Scientist: The target is UPF0122 protein GXY91_10945 from Bacillota: MLERRAYLILLFDFYGALLTEKQKSMFDLYYQWDLSLGEIAEQQKISRQAVYDIIRRSEKALEEYEEKLGLVKKFQDNKEKLQKALELIDKLENQLTSSQKQNEESLFRELKNLLHSVV

The starting nanobody binder, numbered sequentially along its chain, is: QVQLQESGGGLVQAGGSLRLSCAASGRLYRNAELGWFRQAPGTEREFVAAIKWRSGYSYYADSVKGRFTISIDKAKNTVYLQMNSLKPEDTAVYYCAARNRDYSGETSKYWGQGTQVTVSS

Structure prediction before any mutation:
């Protein structure tokens, strides 16, 4: 299960460039560098409430972009499918004799490399 | 695993300049960030500046805006902090830091050993 914090960080990876400069920096300080609201407020010389409001608006904006664009969901769905494909390839490879594995080693390596490159 | 090594600290007069360097060894993923923090005796580490490894987007603590500039050299795997118009209150041990996160969501945080910056009046 993806935690709320990890999900918001993933949204930021996809949509962070669409946020204002202040939103980007406050989000990064809070979620990526683990500063508290109080630490951010003191260091940025703004109120604690202002920091909280900026972060909450950033979270809302990121969620609204995902609601409209769905890029994170598509990425996660594709990642799951690719991981399952890799598991199936491993199962097929494990059913081969040692001689068959040697004969097909380059094919299995190429296929795995291709799948890893899509993610 | 990432290792960070700072250099460039020293003693400088108020109004002067220094340039800190932080060489990173190891793999930096596309979503990595590097940054600088500083710590004066008896205080918590204070954020100074950070830069996104891939895009070059940077941001600063209010106390250093307009005076400090963070930059990167991807070929040397190095982040820099150019510090101008230095003030005595900038005196601190400066730490390079990295947040290295892949698409799996696992985040690693790394710290350098620190380099002393002393600004005399």

All structures here are computed rather than measured, so every effect on binding is a prediction.

How is binding affected by Asn31Arg with Lys52Leu?

Colleague: Negatively, the prediction says. The binder's Asn31 hydrogen-bonds to target Asp13, while its Lys52 lies against target Phe12 and forms a salt bridge with Asp28. Leucine cannot keep that bridge, but the candidate has no reliable pose, so the cause is uncertain. The starting sequence remains the working design.

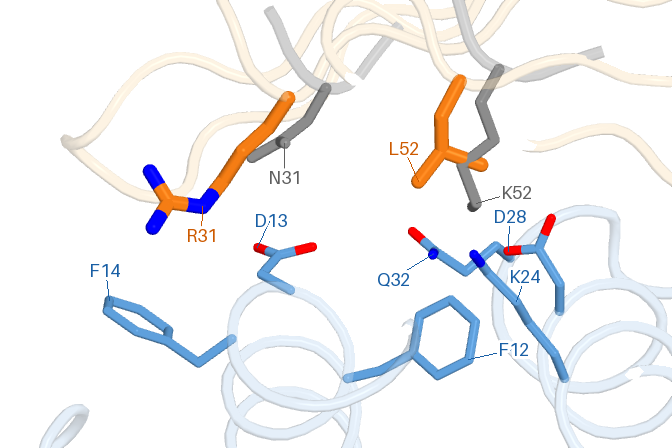
Asn31Arg and Lys52Leu near target Phe12, Asp13 and Asp28, with old side chains gray, new ones orange and target residues blue. Throughout, dashed lines are the polar contacts of just the one model drawn; the text goes by what most predictions agree on, which may be fewer bonds.

Scientist: True or false: a candidate with Gly35Tyr and Tyr59Val binds about as well as the working design?

Colleague: False; predicted binding is far worse. The binder's Tyr59 rests on target Ser25, Asp28 and Leu29 and hydrogen-bonds to Trp33, which binder Gly35 grazes. Valine may cover too little, or the new tyrosine may crowd the interface; the pose is too uncertain to tell.

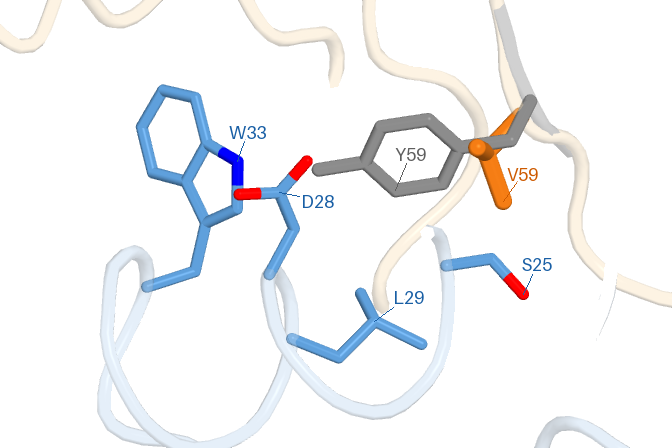
Tyr59Val, overlaid on the earlier pose, with target Ser25, Asp28, Leu29 and Trp33.

Scientist: Would Asn31Thr with Ser104Thr hurt the binder's grip?

Colleague: No, it is expected to hold steady. Binder position 31 trades its hydrogen bond to target Asp13 for packing, while Thr104 gains a backbone hydrogen bond to target Lys79. These may offset each other. Neither edit is kept.

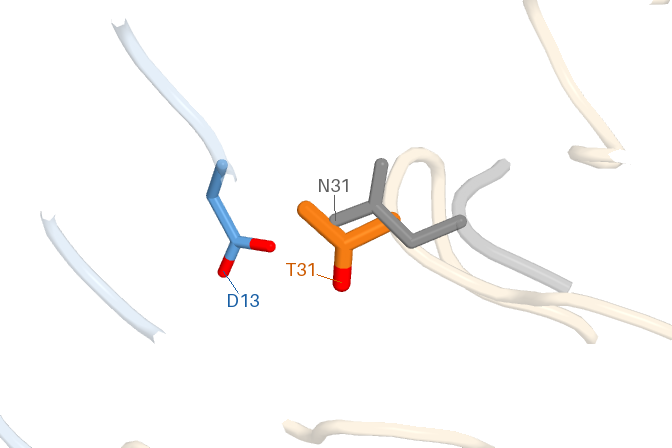
Asn31Thr beside target Asp13.

Scientist: What do Tyr57Ser and Arg99Ser do to binding?

Colleague: Nothing notable in the prediction, so neither is kept. Binder position 57 loses its hydrogen bonds to target Glu21 and most of its packing. In CDR3, Ser99 still meets target Gln32 and Trp33, shedding both a salt bridge to Asp34 and a possible repulsion from Arg5, which may partly cancel.

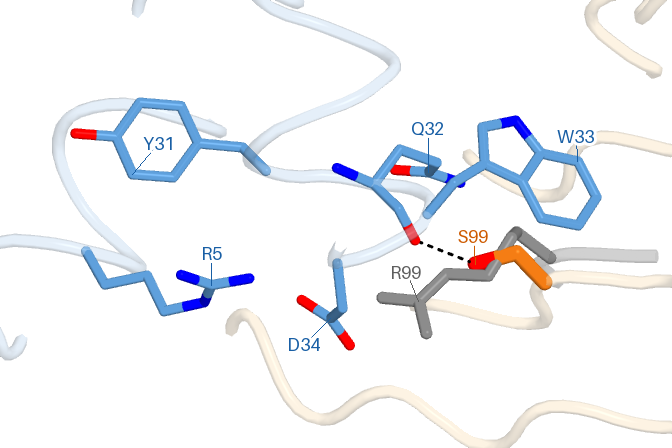
Arg99Ser among target Arg5, Gln32, Trp33 and Asp34.

Scientist: Give a verdict on Lys52Tyr with Tyr103Ser: tighter, looser or the same?

Colleague: Tighter, as modelled, and both edits enter the working design. In CDR2, Tyr52 replaces the salt bridge to target Asp28 with a hydrogen bond and packing. Binder position 103 loses its backbone hydrogen bond to target Lys79. The new ring may help, but neither edit is tested alone.

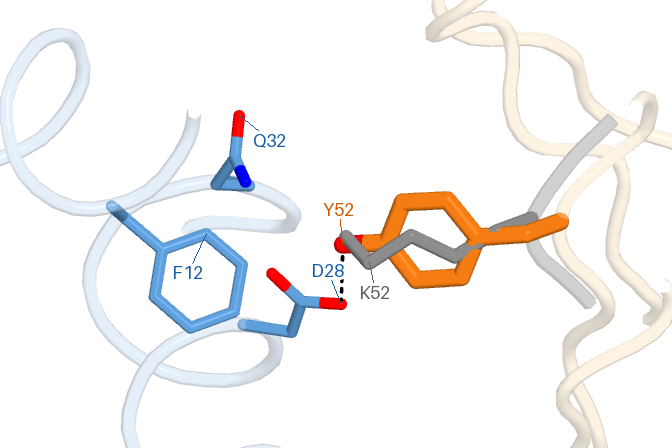
Lys52Tyr with target Phe12, Asp28 and Gln32.

Scientist: How is binding affected by Ala97Leu with Arg99Thr?

Colleague: Very negatively, by prediction. The binder's Ala97 and Arg99 both sit against target Trp33, and the arginine hydrogen-bonds to target Gln32. Since serine is tolerated at 99, crowding by leucine is a reasonable suspicion, though no dependable pose confirms it.

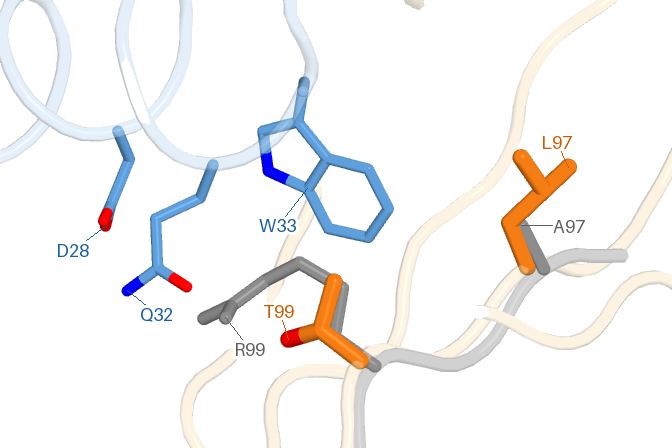
Ala97Leu and Arg99Thr near target Asp28, Gln32 and Trp33.

Scientist: True or false: Tyr59Asp with Arg101Ile leaves binding about equal?

Colleague: False; computed binding is far weaker. The candidate cannot be placed with confidence, but aspartate would remove a ring and bring negative charge near target Asp28. Isoleucine also cannot reproduce binder Arg101's salt bridge to target Asp13 or its hydrogen bond to Gln32.

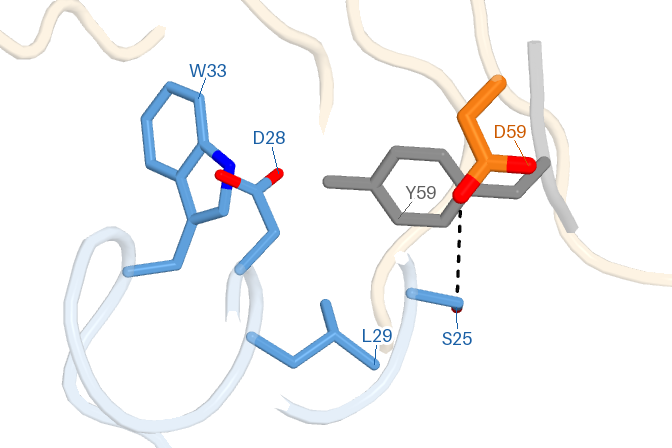
Tyr59Asp with target Ser25, Asp28, Leu29 and Trp33.

Scientist: Would Gly35Asp with Gly105Val hurt the grip?

Colleague: Yes, it is predicted to weaken greatly, and no trustworthy pose emerges. Aspartate could bury a charge beside target Trp33. The binder's Gly105 has no lasting target contact, but valine might restrict the shape of CDR3.

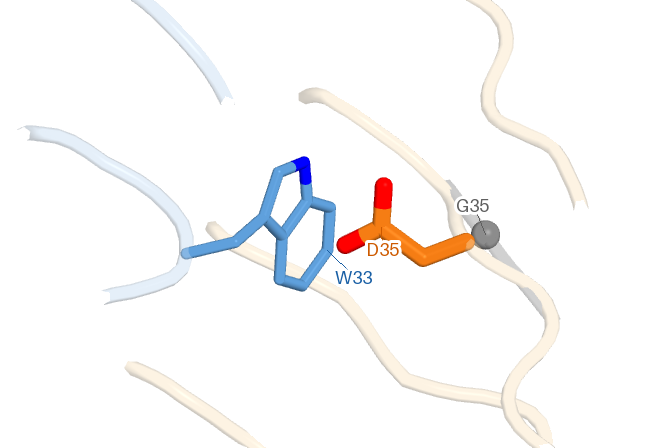
Gly35Asp, overlaid on the earlier pose, beside target Trp33.

Scientist: What do Tyr52Lys and Ser103Val do to binding?

Colleague: They weaken predicted binding. The binder's Lys52 regains the salt bridge to target Asp28, and its Val103 makes a backbone hydrogen bond to target Lys79. Tyrosine's packing is lost, but the contacts don't clearly explain the decline.

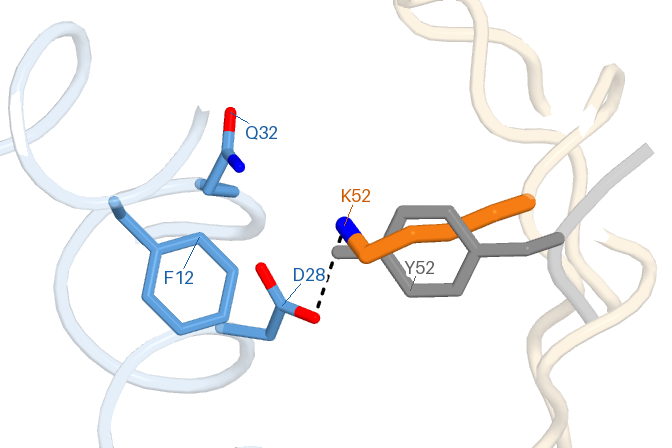
Tyr52Lys with target Phe12, Asp28 and Gln32.

Scientist: Your verdict on Tyr57Trp with Arg99Ile: tighter, looser or the same?

Colleague: Tighter in the prediction, and both edits are carried forward. Where binder Tyr57 rests only on target Lys24, tryptophan's larger ring spans Glu21, Lys24 and Ser25 along that helix. The binder's Ile99 gives up a hydrogen bond but stays against target Gln32 and Trp33. Broader packing may explain the gain.

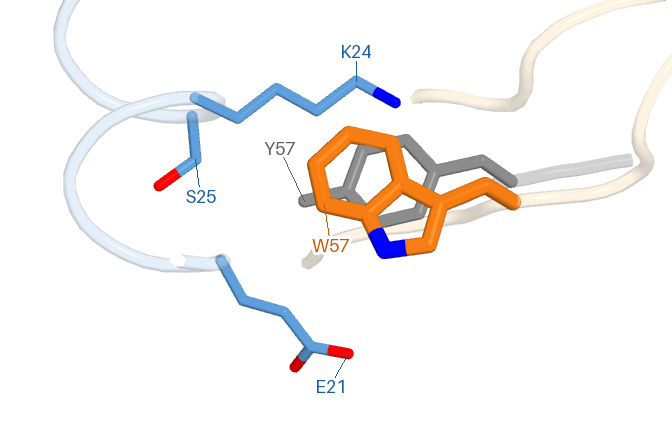
Tyr57Trp with target Glu21, Lys24 and Ser25.

Scientist: True or false: the candidate with Tyr59Phe and Ser104Glu binds about like the working design?

Colleague: True, as predicted, and it isn't adopted. The binder's Phe59 still covers target Ser25, Asp28 and Leu29 without the hydrogen bonds to Asp28 and Trp33, suggesting that the ring matters more than the hydroxyl. Binder position 104 makes no stable contact either way.

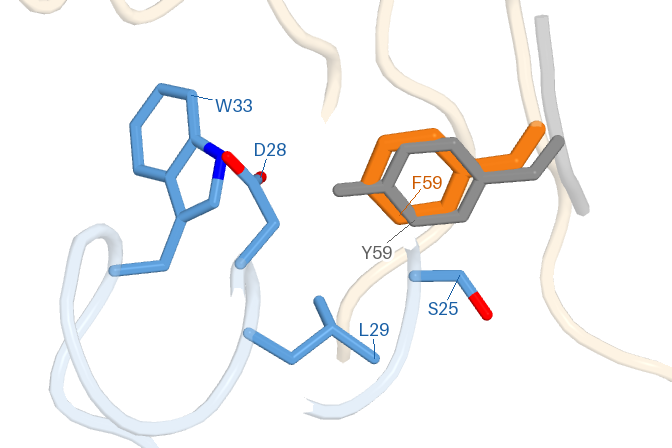
Tyr59Phe with target Ser25, Asp28, Leu29 and Trp33.

Scientist: Would Tyr52Lys with Ile99Arg hurt the grip?

Colleague: No, modelled binding holds steady, and the working design stays. The edits restore salt bridges to target Asp28 and Asp34, while binder Trp57 switches from packing against target Glu21 to hydrogen-bonding with it. Any advantage of tyrosine at 52 therefore seems to depend on the surrounding residues.

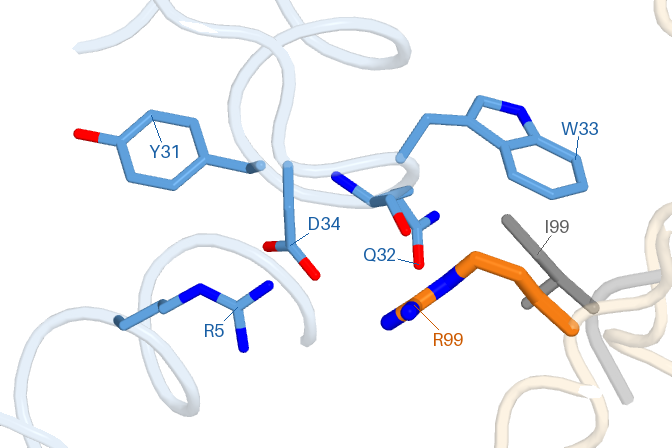
Ile99Arg among target Arg5, Gln32, Trp33 and Asp34.

Scientist: What do Tyr52Phe and Trp57Leu do to binding?

Colleague: They sharply weaken it in the prediction. The binder's Phe52 lies against target Phe12, Lys24 and Asp28 but loses the hydrogen bond, and its Leu57 reaches only target Lys24. New framework contacts with target Gln43, Gln44 and Lys45 don't rescue it. Because serine is tolerated at 57 in an earlier candidate, lost ring area alone may not explain this.

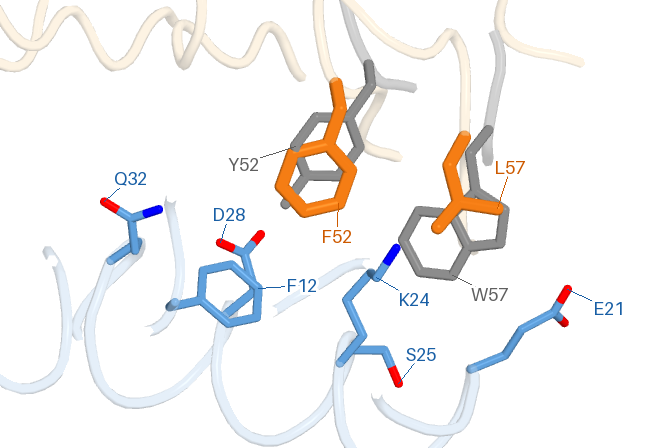
Tyr52Phe and Trp57Leu with target Phe12, Glu21, Lys24, Ser25 and Asp28.

Scientist: Tighter, looser or the same for Glu33Leu with Thr107Asn?

Colleague: Tighter, by prediction, and both join the working design. In CDR1, Glu33 hydrogen-bonds to target Trp33 but puts negative charge near target Asp28. Leucine nestles against both and target Gln32, plausibly relieving repulsion. The binder's Asn107 only brushes target Arg5 and Gln32, and its Tyr60 and Asp62 gain backbone hydrogen bonds to target Gln44 and Gln43, so the credit may be shared.

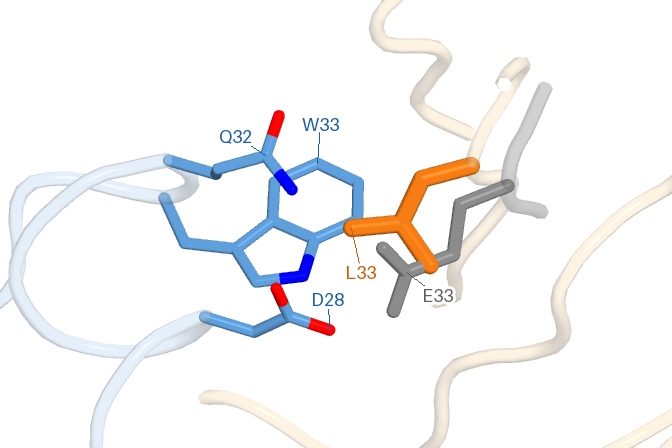
Glu33Leu with target Asp28, Gln32 and Trp33.

Scientist: How is binding affected by Leu33Ala with Arg101Tyr?

Colleague: Negatively, as computed. The binder's Ala33 is too short to keep leucine's packing. Its Tyr101 loses the salt bridge to target Asp13 and scarcely reaches target Ile9, where arginine packs. Either loss could matter.

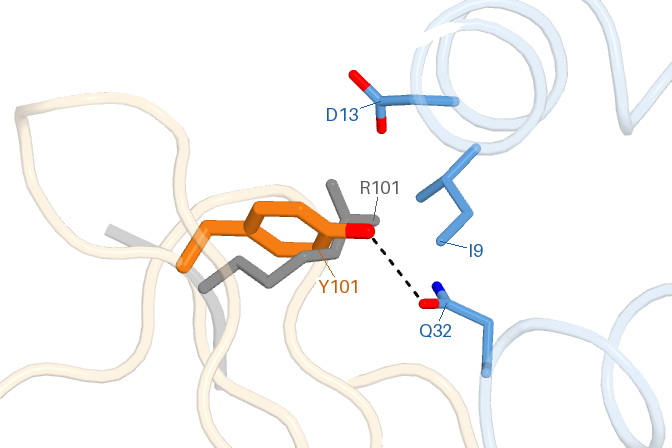
Arg101Tyr with target Ile9, Asp13 and Gln32.

Scientist: True or false: Leu34Phe with Ser104Asp leaves binding about equal?

Colleague: True, according to the prediction, so neither is kept. Binder position 34 only skims target Trp33 with either side chain. The binder's Asp104 gains a salt bridge to target Lys79, while its Leu33 stops packing against target Asp28, perhaps an even trade.

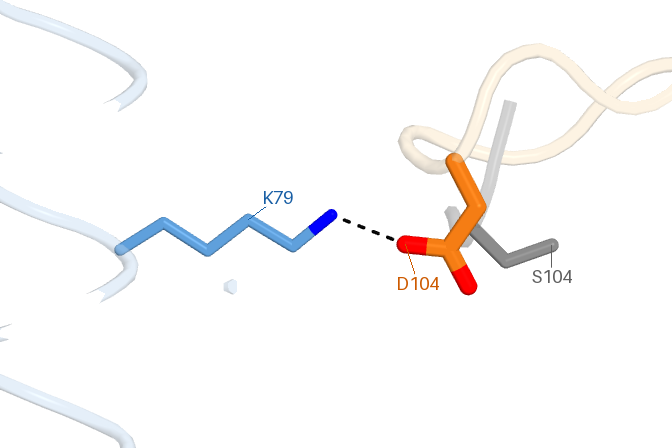
Ser104Asp beside target Lys79.

Scientist: Which design is best overall?

Colleague: The one carrying Glu33Leu, Lys52Tyr, Tyr57Trp, Arg99Ile, Tyr103Ser and Thr107Asn. It is predicted to bind far better than the start, with moderate confidence in its interface. Its sequence is: QVQLQESGGGLVQAGGSLRLSCAASGRLYRNALLGWFRQAPGTEREFVAAIYWRSGWSYYADSVKGRFTISIDKAKNTVYLQMNSLKPEDTAVYYCAAINRDSSGENSKYWGQGTQVTVSS

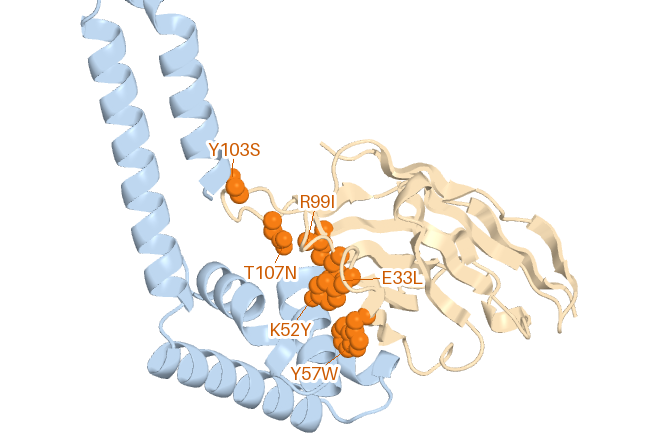
The final complex, with the target pale blue, the binder pale orange and side chains that differ from the start as orange spheres.

Scientist: What does this target want from a binder?

Colleague: The predictions favor covering the target from Glu21 to Trp33 with aromatic and nonpolar side chains. On the binder, that means tryptophan at 57, an aromatic ring at 59 and leucine at 33. Tyrosine at 52 with isoleucine at 99 works, though lysine with arginine does about as well. The binder's Arg101 and Lys109 supply positive charge for target Asp13 and Asp34, while framework Phe37 and Phe47, never varied, add packing.

Since the edits come in pairs, the warnings are inferences. The predictions favor keeping binder positions 35 and 97 small, avoiding acids at 33 and 59 near target Asp28, and not removing the hydroxyl at 52 together with the ring at 57. Extra bonds to target Lys79 bring no evident predicted gain.